# An antibody Fv against the helical face of a DUF7768 protein

An arginine stands out in this site: in the starting complex, a phenylalanine and a tryptophan from the antibody lie against it while an aspartate pairs with its charge. It belongs to the target, a DUF7768 domain-containing protein from Eubacteriales. All structures and outcomes here are model predictions, untested by experiment.

Target sequence: MRCVYVCSPLRGDLIGNMEKAREYCRDIVKKYPGTIPFAPHIYCTQFLNDDIPEEREMGIHIGNKILQSWCDELWVFGVRSIQDASAGMREEIAIARENSIPVKMGEDMLKR

Starting Fv: VH: EVQLVQSGAEVKKPGESLRISCKGSGYIFLLYAIEWVRQMPGKGLEWMGDINLSNSKINYSPSFQGHVTISADKSISTAYLQWSSLKASDTAMYYCARGEDPSARYAAYWGQGTLVTVSS VL: DIVMTQTPLSLPVTPGEPASISCKSSQSFSPKDDGFDNLTWYLQKPGQSPQLLIYWVFDRASGVPDRFSGSGSGTDFTLKISRVEAEDVGVYYCQNRQSKPYTFGQGTKLEIK

Computed backbone of the complex, before any changes:
Amino acid sequence: MRCVYVCSPLRGDLIGNMEKAREYCRDIVKKYPGTIPFAPHIYCTQFLNDDIPEEREMGIHIGNKILQSWCDELWVFGVRSIQDASAGMREEIAIARENSIPVKMGEDMLKR
Amino acid sequence: EVQLVQSGAEVKKPGESLRISCKGSGYIFLLYAIEWVRQMPGKGLEWMGDINLSNSKINYSPSFQGHVTISADKSISTAYLQWSSLKASDTAMYYCARGEDPSARYAAYWGQGTLVTVSS
Amino acid sequence: DIVMTQTPLSLPVTPGEPASISCKSSQSFSPKDDGFDNLTWYLQKPGQSPQLLIYWVFDRASGVPDRFSGSGSGTDFTLKISRVEAEDVGVYYCQNRQSKPYTFGQGTKLEIK
Repeated sequence: MRCVYVCSPLRGDLIGNMEKAREYCRDIVKKYPGTIPFAPHIYCTQFLNDDIPEEREMGIHIGNKILQSWCDELWVFGVRSIQDASAGMREEIAIARENSIPVKMGEDMLKR
Repeated sequence: EVQLVQSGAEVKKPGESLRISCKGSGYIFLLYAIEWVRQMPGKGLEWMGDINLSNSKINYSPSFQGHVTISADKSISTAYLQWSSLKASDTAMYYCARGEDPSARYAAYWGQGTLVTVSS
Repeated sequence: DIVMTQTPLSLPVTPGEPASISCKSSQSFSPKDDGFDNLTWYLQKPGQSPQLLIYWVFDRASGVPDRFSGSGSGTDFTLKISRVEAEDVGVYYCQNRQSKPYTFGQGTKLEIK
């Protein structure tokens, strides 16, 4: 069973970026039926308000723990290349690299 | 408001023990790492090590391994830097610092510093 | 350990003029050279704690004026101030945040002449 961390933009368009994250997860499970996507942007926001500083830091912590402890791969969405990742996405990619978690372009994985 | 408030200045003699503190407020202390940085008089900054409160992992710079102890008490949101036997070369300003968010790998918030003077 | 080397160590500048500080690492930060170098810049004003200026080579911290900019990759990094102001006086440090230990450069003292 493969677990995939969905790394995608959030800030700047909260509602739109959450909706995109839902679609990424849907596309993953349809393309790769045994793959479990985790998107912090649609999990943590179920019970945490990103506009409240304490709740934002809780959400970041939850996402980091799941990435480090449970995910097999990190897939990057919503940018043309890894060099265009936001600062928050760069932090997640750095965590993945430190933990030897492969980083892949998610849209490329869905095209295969 | 995020604050890191350090304990007051210390004047000690060689061979004495010392523990200085860094108390965090205005945020969830246990989600972050706290770093310690030394600045000897007239010199630059030196990273000493950190403690990640979320997993209790401690990392030391090789230059400080075995010379200081980093610890924390989560119940009072306080990190510590400790010497069992001070040397005159430990005379310095000591800063604690924290990242901007739990994932950040840069020191965004800094304590005011604790001056430690070790002299005969 | 990654050694960070700053030049110059002393930088007298006339107000309104540009300033540039170099920071070189003893080894490359990114094996893929993909722009994910975690190089950070700080300013320590006289009598104050250090303050964050730039993270991830390019990104300005909150409240940092746009006259400050960072650039570089691999082993060579630069902090630029487009127009130096009196409040910019202090010691500038680069820091390796790519891997522990998070080593600092020696510092560059910027002074108004």

Numbering is sequential along each chain. Antibody residues are marked HC (heavy chain) or LC (light chain); unmarked residues are the target's. Each mutant is made from, and compared with, the incumbent, the best design so far.

## The I82 patch and the H61 face

The first mutant is HC L31I + LC F36L. HC L31 rests on E57, M58 and H61, and LC F36 on I82, R90 and I93. The pair is predicted to be advantageous and becomes the incumbent. LC L36 keeps the same partners, while HC I31 lets go of M58 and HC I28 leaves E57. Leucine may fit the largely aliphatic patch better, but the contacts do not explain the gain.

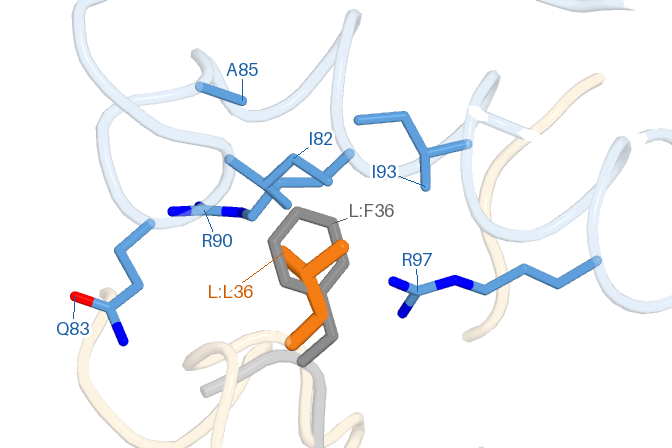
LC F36L beside I82, R90 and I93, with the old side chain gray, the new one orange and target residues blue. Throughout, dashed lines are the polar contacts of just the one model drawn; some don't hold up in repeat predictions, and the text doesn't count them.

In HC N55E + P102S, the asparagine only grazes K65, whereas the proline lies against E57, I60 and H61. The calculation strongly disfavors this mutant. HC E55 gains a salt bridge to K65, and HC S102 hydrogen-bonds to H61 and, through backbone, N64, but neither it nor HC D101 now packs against I60. The polar bonds probably cannot repay the lost nonpolar cover and loop rigidity.

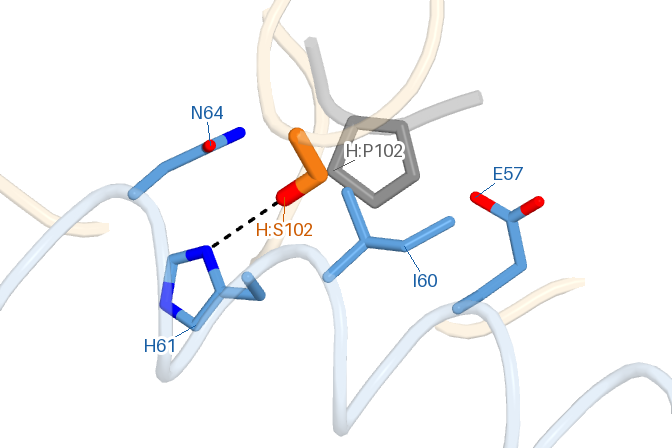
HC P102S with E57, I60, H61 and N64.

HC Y32R + R105L replaces a tyrosine hydrogen-bonded to E57 and an arginine that pairs with E98, leans on A94 and makes a backbone hydrogen bond to E91. This is expected to hurt badly. The model cannot place the antibody reliably; losing either polar anchor could be responsible.

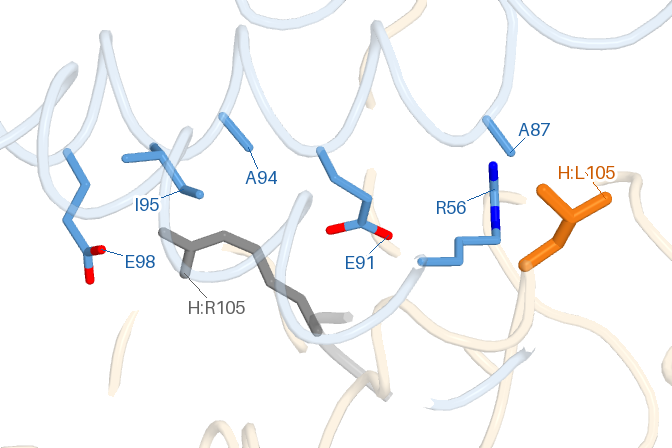
HC R105L near E91, A94 and E98, overlaid on the incumbent's pose.

LC G35D + L36Y alters a glycine that brushes Q83 and the leucine on the I82 patch. By the model, this mutant is much less likely to bind. LC D35 gains nothing, LC Y36 misses I93, and HC R105 loses its bond to E91. A hydroxyl-bearing ring may suit the patch poorly, or the loop may need glycine's flexibility.

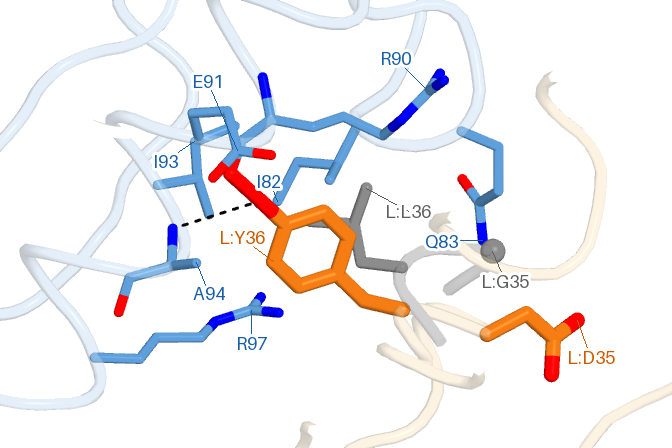
LC G35D + L36Y beside I82, Q83, R90 and I93.

## The arginines R90 and R97

HC P102V + HC Y106I + LC D34Y changes the proline on I60, a tyrosine at the fringe of E91 and an aspartate paired with R97. The combination is predicted to be very damaging. No dependable pose emerges. Tyrosine cannot supply the countercharge for R97, though the heavy-chain mutations may matter as much.

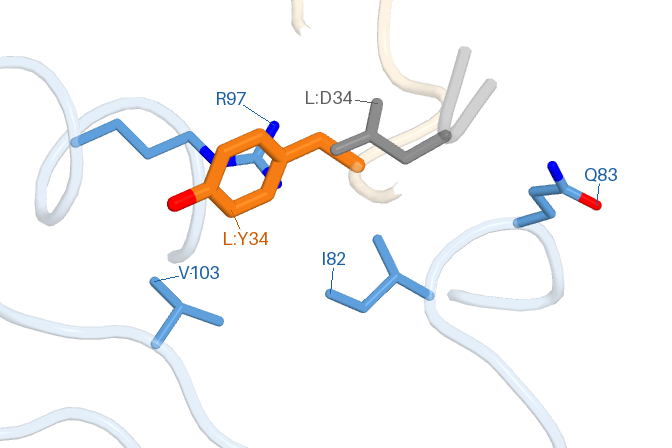
LC D34Y near I82, Q83 and R97, superimposed on the incumbent's pose.

Next comes HC Y27H + LC D59N, where the tyrosine skims E57 and the aspartate forms a salt bridge with R90. The pair is predicted to be tolerated, with no clear gain, so the incumbent stays. Neither new residue holds the target, and HC Y32 stops packing on E57. However, HC I28 regains E57, HC I31 regains M58, and LC G35 makes a backbone hydrogen bond to R90, which may offset the lost bridge.

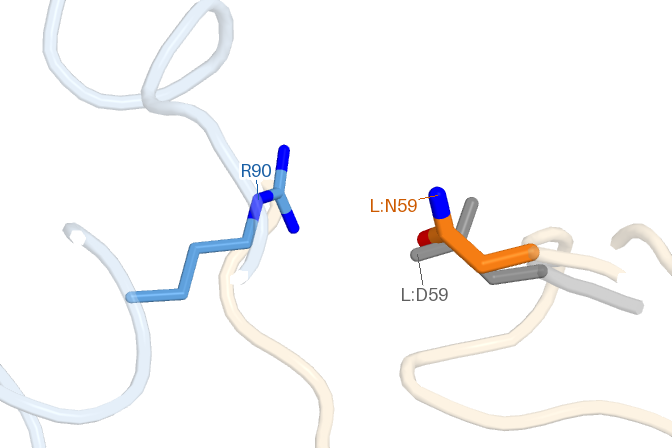
LC D59N next to R90.

HC Y32D + LC G35E + LC D59L takes away the tyrosine on E57, the glycine near Q83 and the aspartate on R90. It is heavily disfavored by the calculation, and its placement is uncertain. An aspartate facing E57 would be repelled, one plausible cause among these mutations.

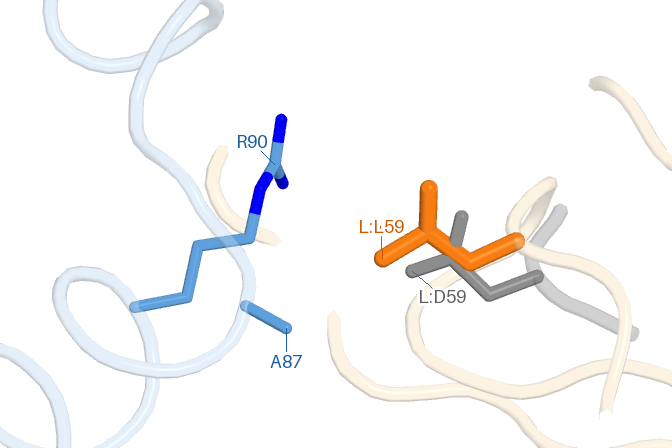
LC D59L with A87 and R90.

LC L36F + Y55V + D59N involves the leucine on the I82 patch, a framework tyrosine just reaching A87, and the R90 salt bridge. The model expects this to hurt. LC F36 meets the same residues as leucine, LC V55 and LC N59 make no lasting contact, and HC R105 slips off A94. Since LC D59N was tolerated earlier, suspicion falls on the other mutations.

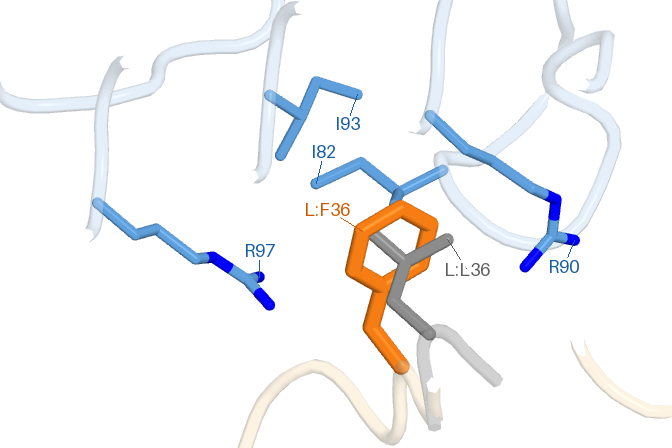
LC L36F against I82, R90, I93 and R97.

## The helix from E57 to K65

In HC Y27R + Y32V + S54N, the tyrosines respectively graze and hydrogen-bond to E57, while the serine lightly touches H61 and K65. The predicted harm is large, and the model settles on no convincing complex. Valine lacks the reach and hydroxyl of HC Y32, which may contribute.

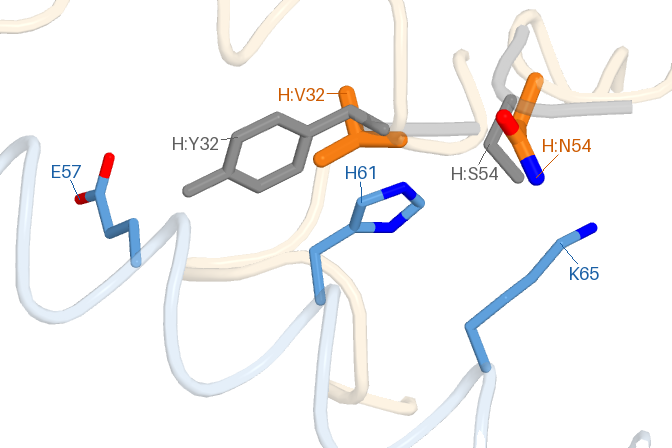
HC Y32V + S54N with E57, H61 and K65.

HC Y32K + P102W + A104N swaps the tyrosine on E57, the proline on I60 and H61, and an alanine bordering E91. Binding is predicted to be far less likely, with no trustworthy pose. Lysine could in principle pair with E57, but tryptophan may be too bulky for the proline's place.

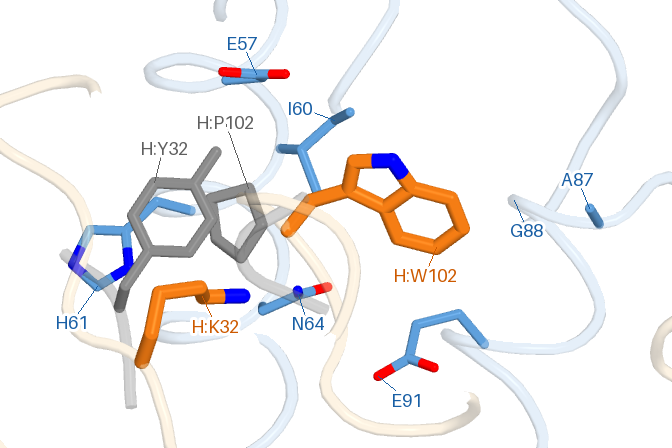
HC Y32K + P102W among E57, I60, H61 and N64.

HC Y32M + A33S + N55D changes the same tyrosine, an alanine clear of the target and the asparagine near K65. It is predicted to be highly damaging. HC D55 bridges to K65, HC Y27 settles on E54 and M58, and HC I28 returns to E57, but HC M32 and HC S33 hold nothing. The missing tyrosine bond to E57 is a likely cost.

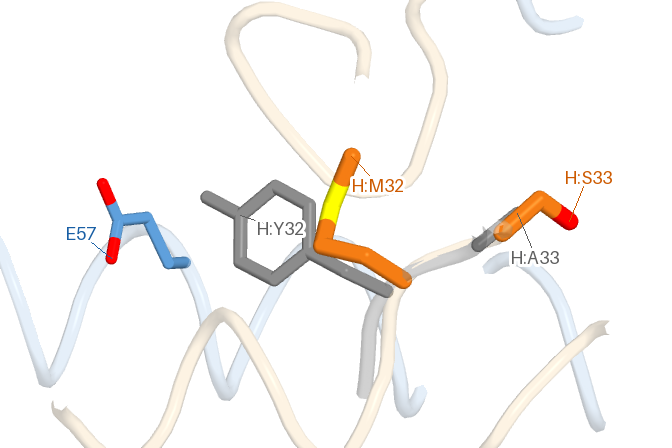
HC Y32M + A33S near E57.

HC A33S + N55D + A107L pairs that asparagine mutation with changes to alanines that have no steady hold on the target. The calculation favors this mutant, making it the incumbent. HC D55 only brushes K65, the other new residues stay off the target, and HC I31 recovers M58. The benefit may be indirect, through loop support. The contrast with the previous mutant points to HC Y32M as the liability there, although HC A107L also differs.

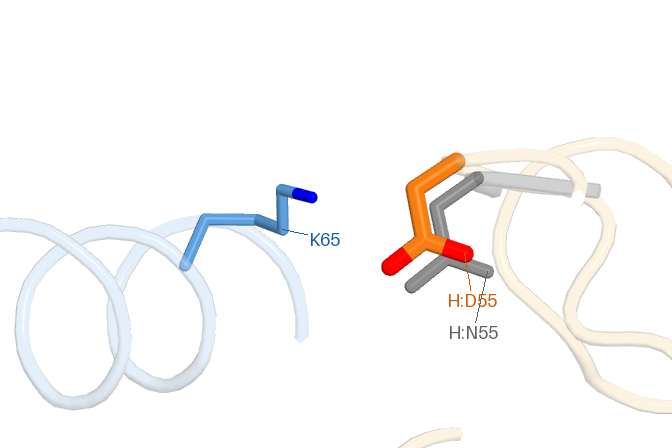
HC N55D beside K65.

## Around E91

In HC Y106E + LC D34R, the tyrosine sits at the edge of E91, and the aspartate pairs with R97 and makes a backbone hydrogen bond to Q83. These mutations are predicted to be very harmful. HC E106 lies close to E91, and LC R34 merely skims I82 and Q83, though LC L36 adds packing on R97. Like-charge repulsion plausibly acts at both positions.

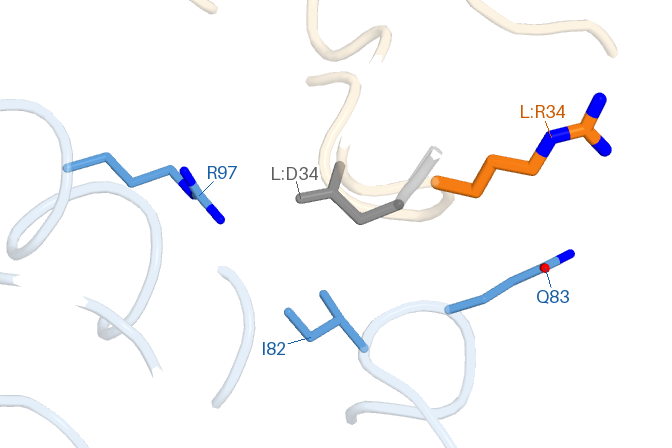
LC D34R with I82, Q83 and R97.

HC N52D + S56D + D101N changes residues off the target at the first two positions and an aspartate resting on I60 at the third. The set is predicted to be harmless but no better, and is not kept. HC D52 bridges to K65, HC D56 stays free and HC N101 retains I60. Hydrogen bonds to E91 shift from HC R105 and LC W56 to HC S103 and HC Y106, LC W56 stops packing there, and LC Y102 bonds to E98. Gains and losses appear to cancel.

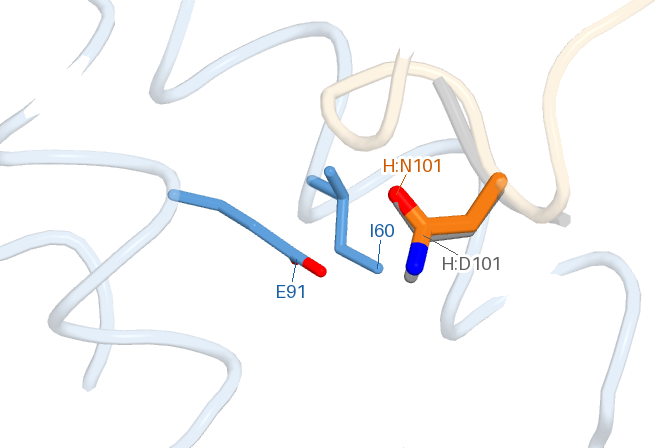
HC D101N near I60 and E91.

HC Y106F + LC W56I alters the tyrosine bordering E91 and a tryptophan that covers R90, E91 and A94 while hydrogen-bonding to E91. The model strongly disfavors it and finds no secure pose. Isoleucine offers neither the broad ring nor its NH donor, making it the likelier cause.

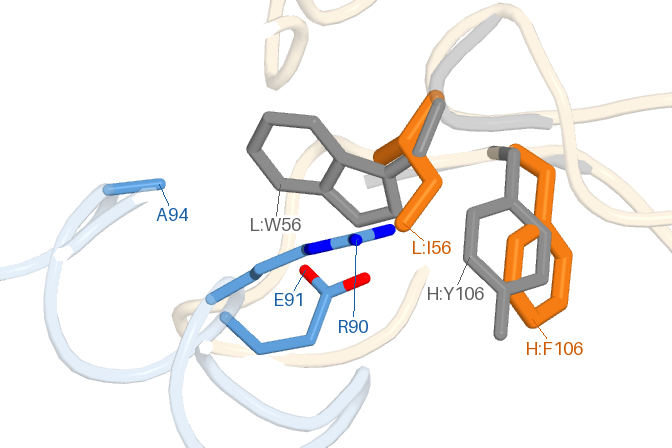
HC Y106F + LC W56I with R90, E91 and A94, placed on the incumbent's pose.

HC P102N + HC S103A + LC D34N replaces the proline on I60 and H61, a serine against E91 and the aspartate paired with R97. A large loss is expected, and the binding mode is unresolved. Losing proline's shape or the aspartate's charge could each account for it.

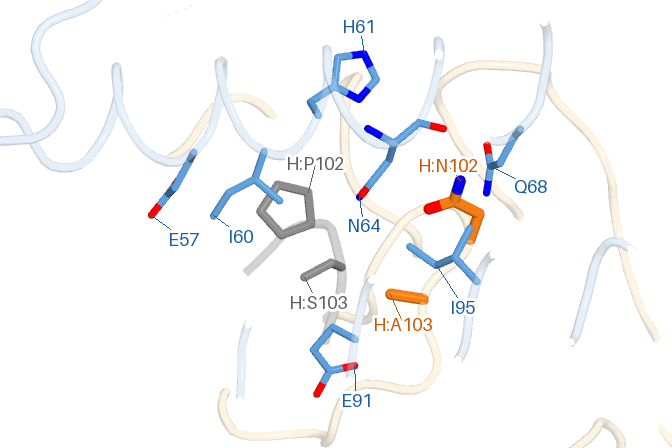
HC P102N + S103A near E57, I60, H61 and E91, overlaid on the incumbent's pose.

## The whole interface

The best design carries HC L31I + A33S + N55D + A107L and LC F36L. It is predicted to be far better than the start, with moderate confidence in its interface.

Final Fv: VH: EVQLVQSGAEVKKPGESLRISCKGSGYIFLIYSIEWVRQMPGKGLEWMGDINLSDSKINYSPSFQGHVTISADKSISTAYLQWSSLKASDTAMYYCARGEDPSARYLAYWGQGTLVTVSS VL: DIVMTQTPLSLPVTPGEPASISCKSSQSFSPKDDGLDNLTWYLQKPGQSPQLLIYWVFDRASGVPDRFSGSGSGTDFTLKISRVEAEDVGVYYCQNRQSKPYTFGQGTKLEIK

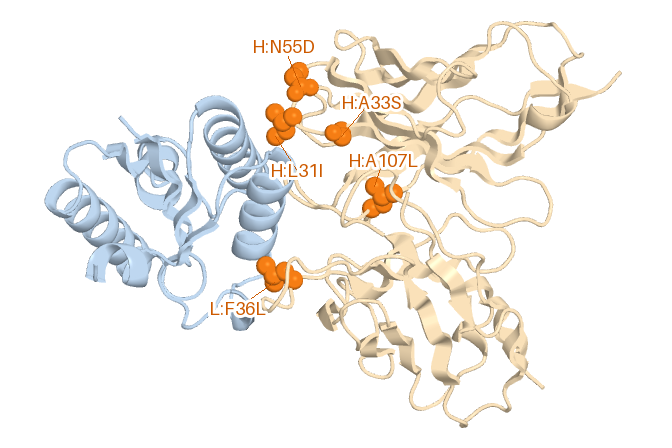
The final complex, with the target pale blue, the antibody pale orange and side chains that differ from the start as orange spheres.

The predictions favor compact nonpolar side chains on the target's hydrophobic patches: isoleucine at HC 31 on M58 and H61, proline at HC 102 on I60 and H61, and leucine at LC 36 on I82 and I93. They favor aromatic hydrogen-bond donors at the glutamates, HC Y32 for E57 and LC W56 for E91, and opposite charges in HC R105 for E98 and LC D34 for R97. Because mutations came in groups, each preference is an inference.

The LC D59 salt bridge and the charge of HC D101 look negotiable, and no mutant with a salt bridge to K65 improves on its incumbent. The calculations argue against replacing HC Y32, HC P102 or LC W56, putting tyrosine at LC 36, or setting like charges beside E57, E91 or R97.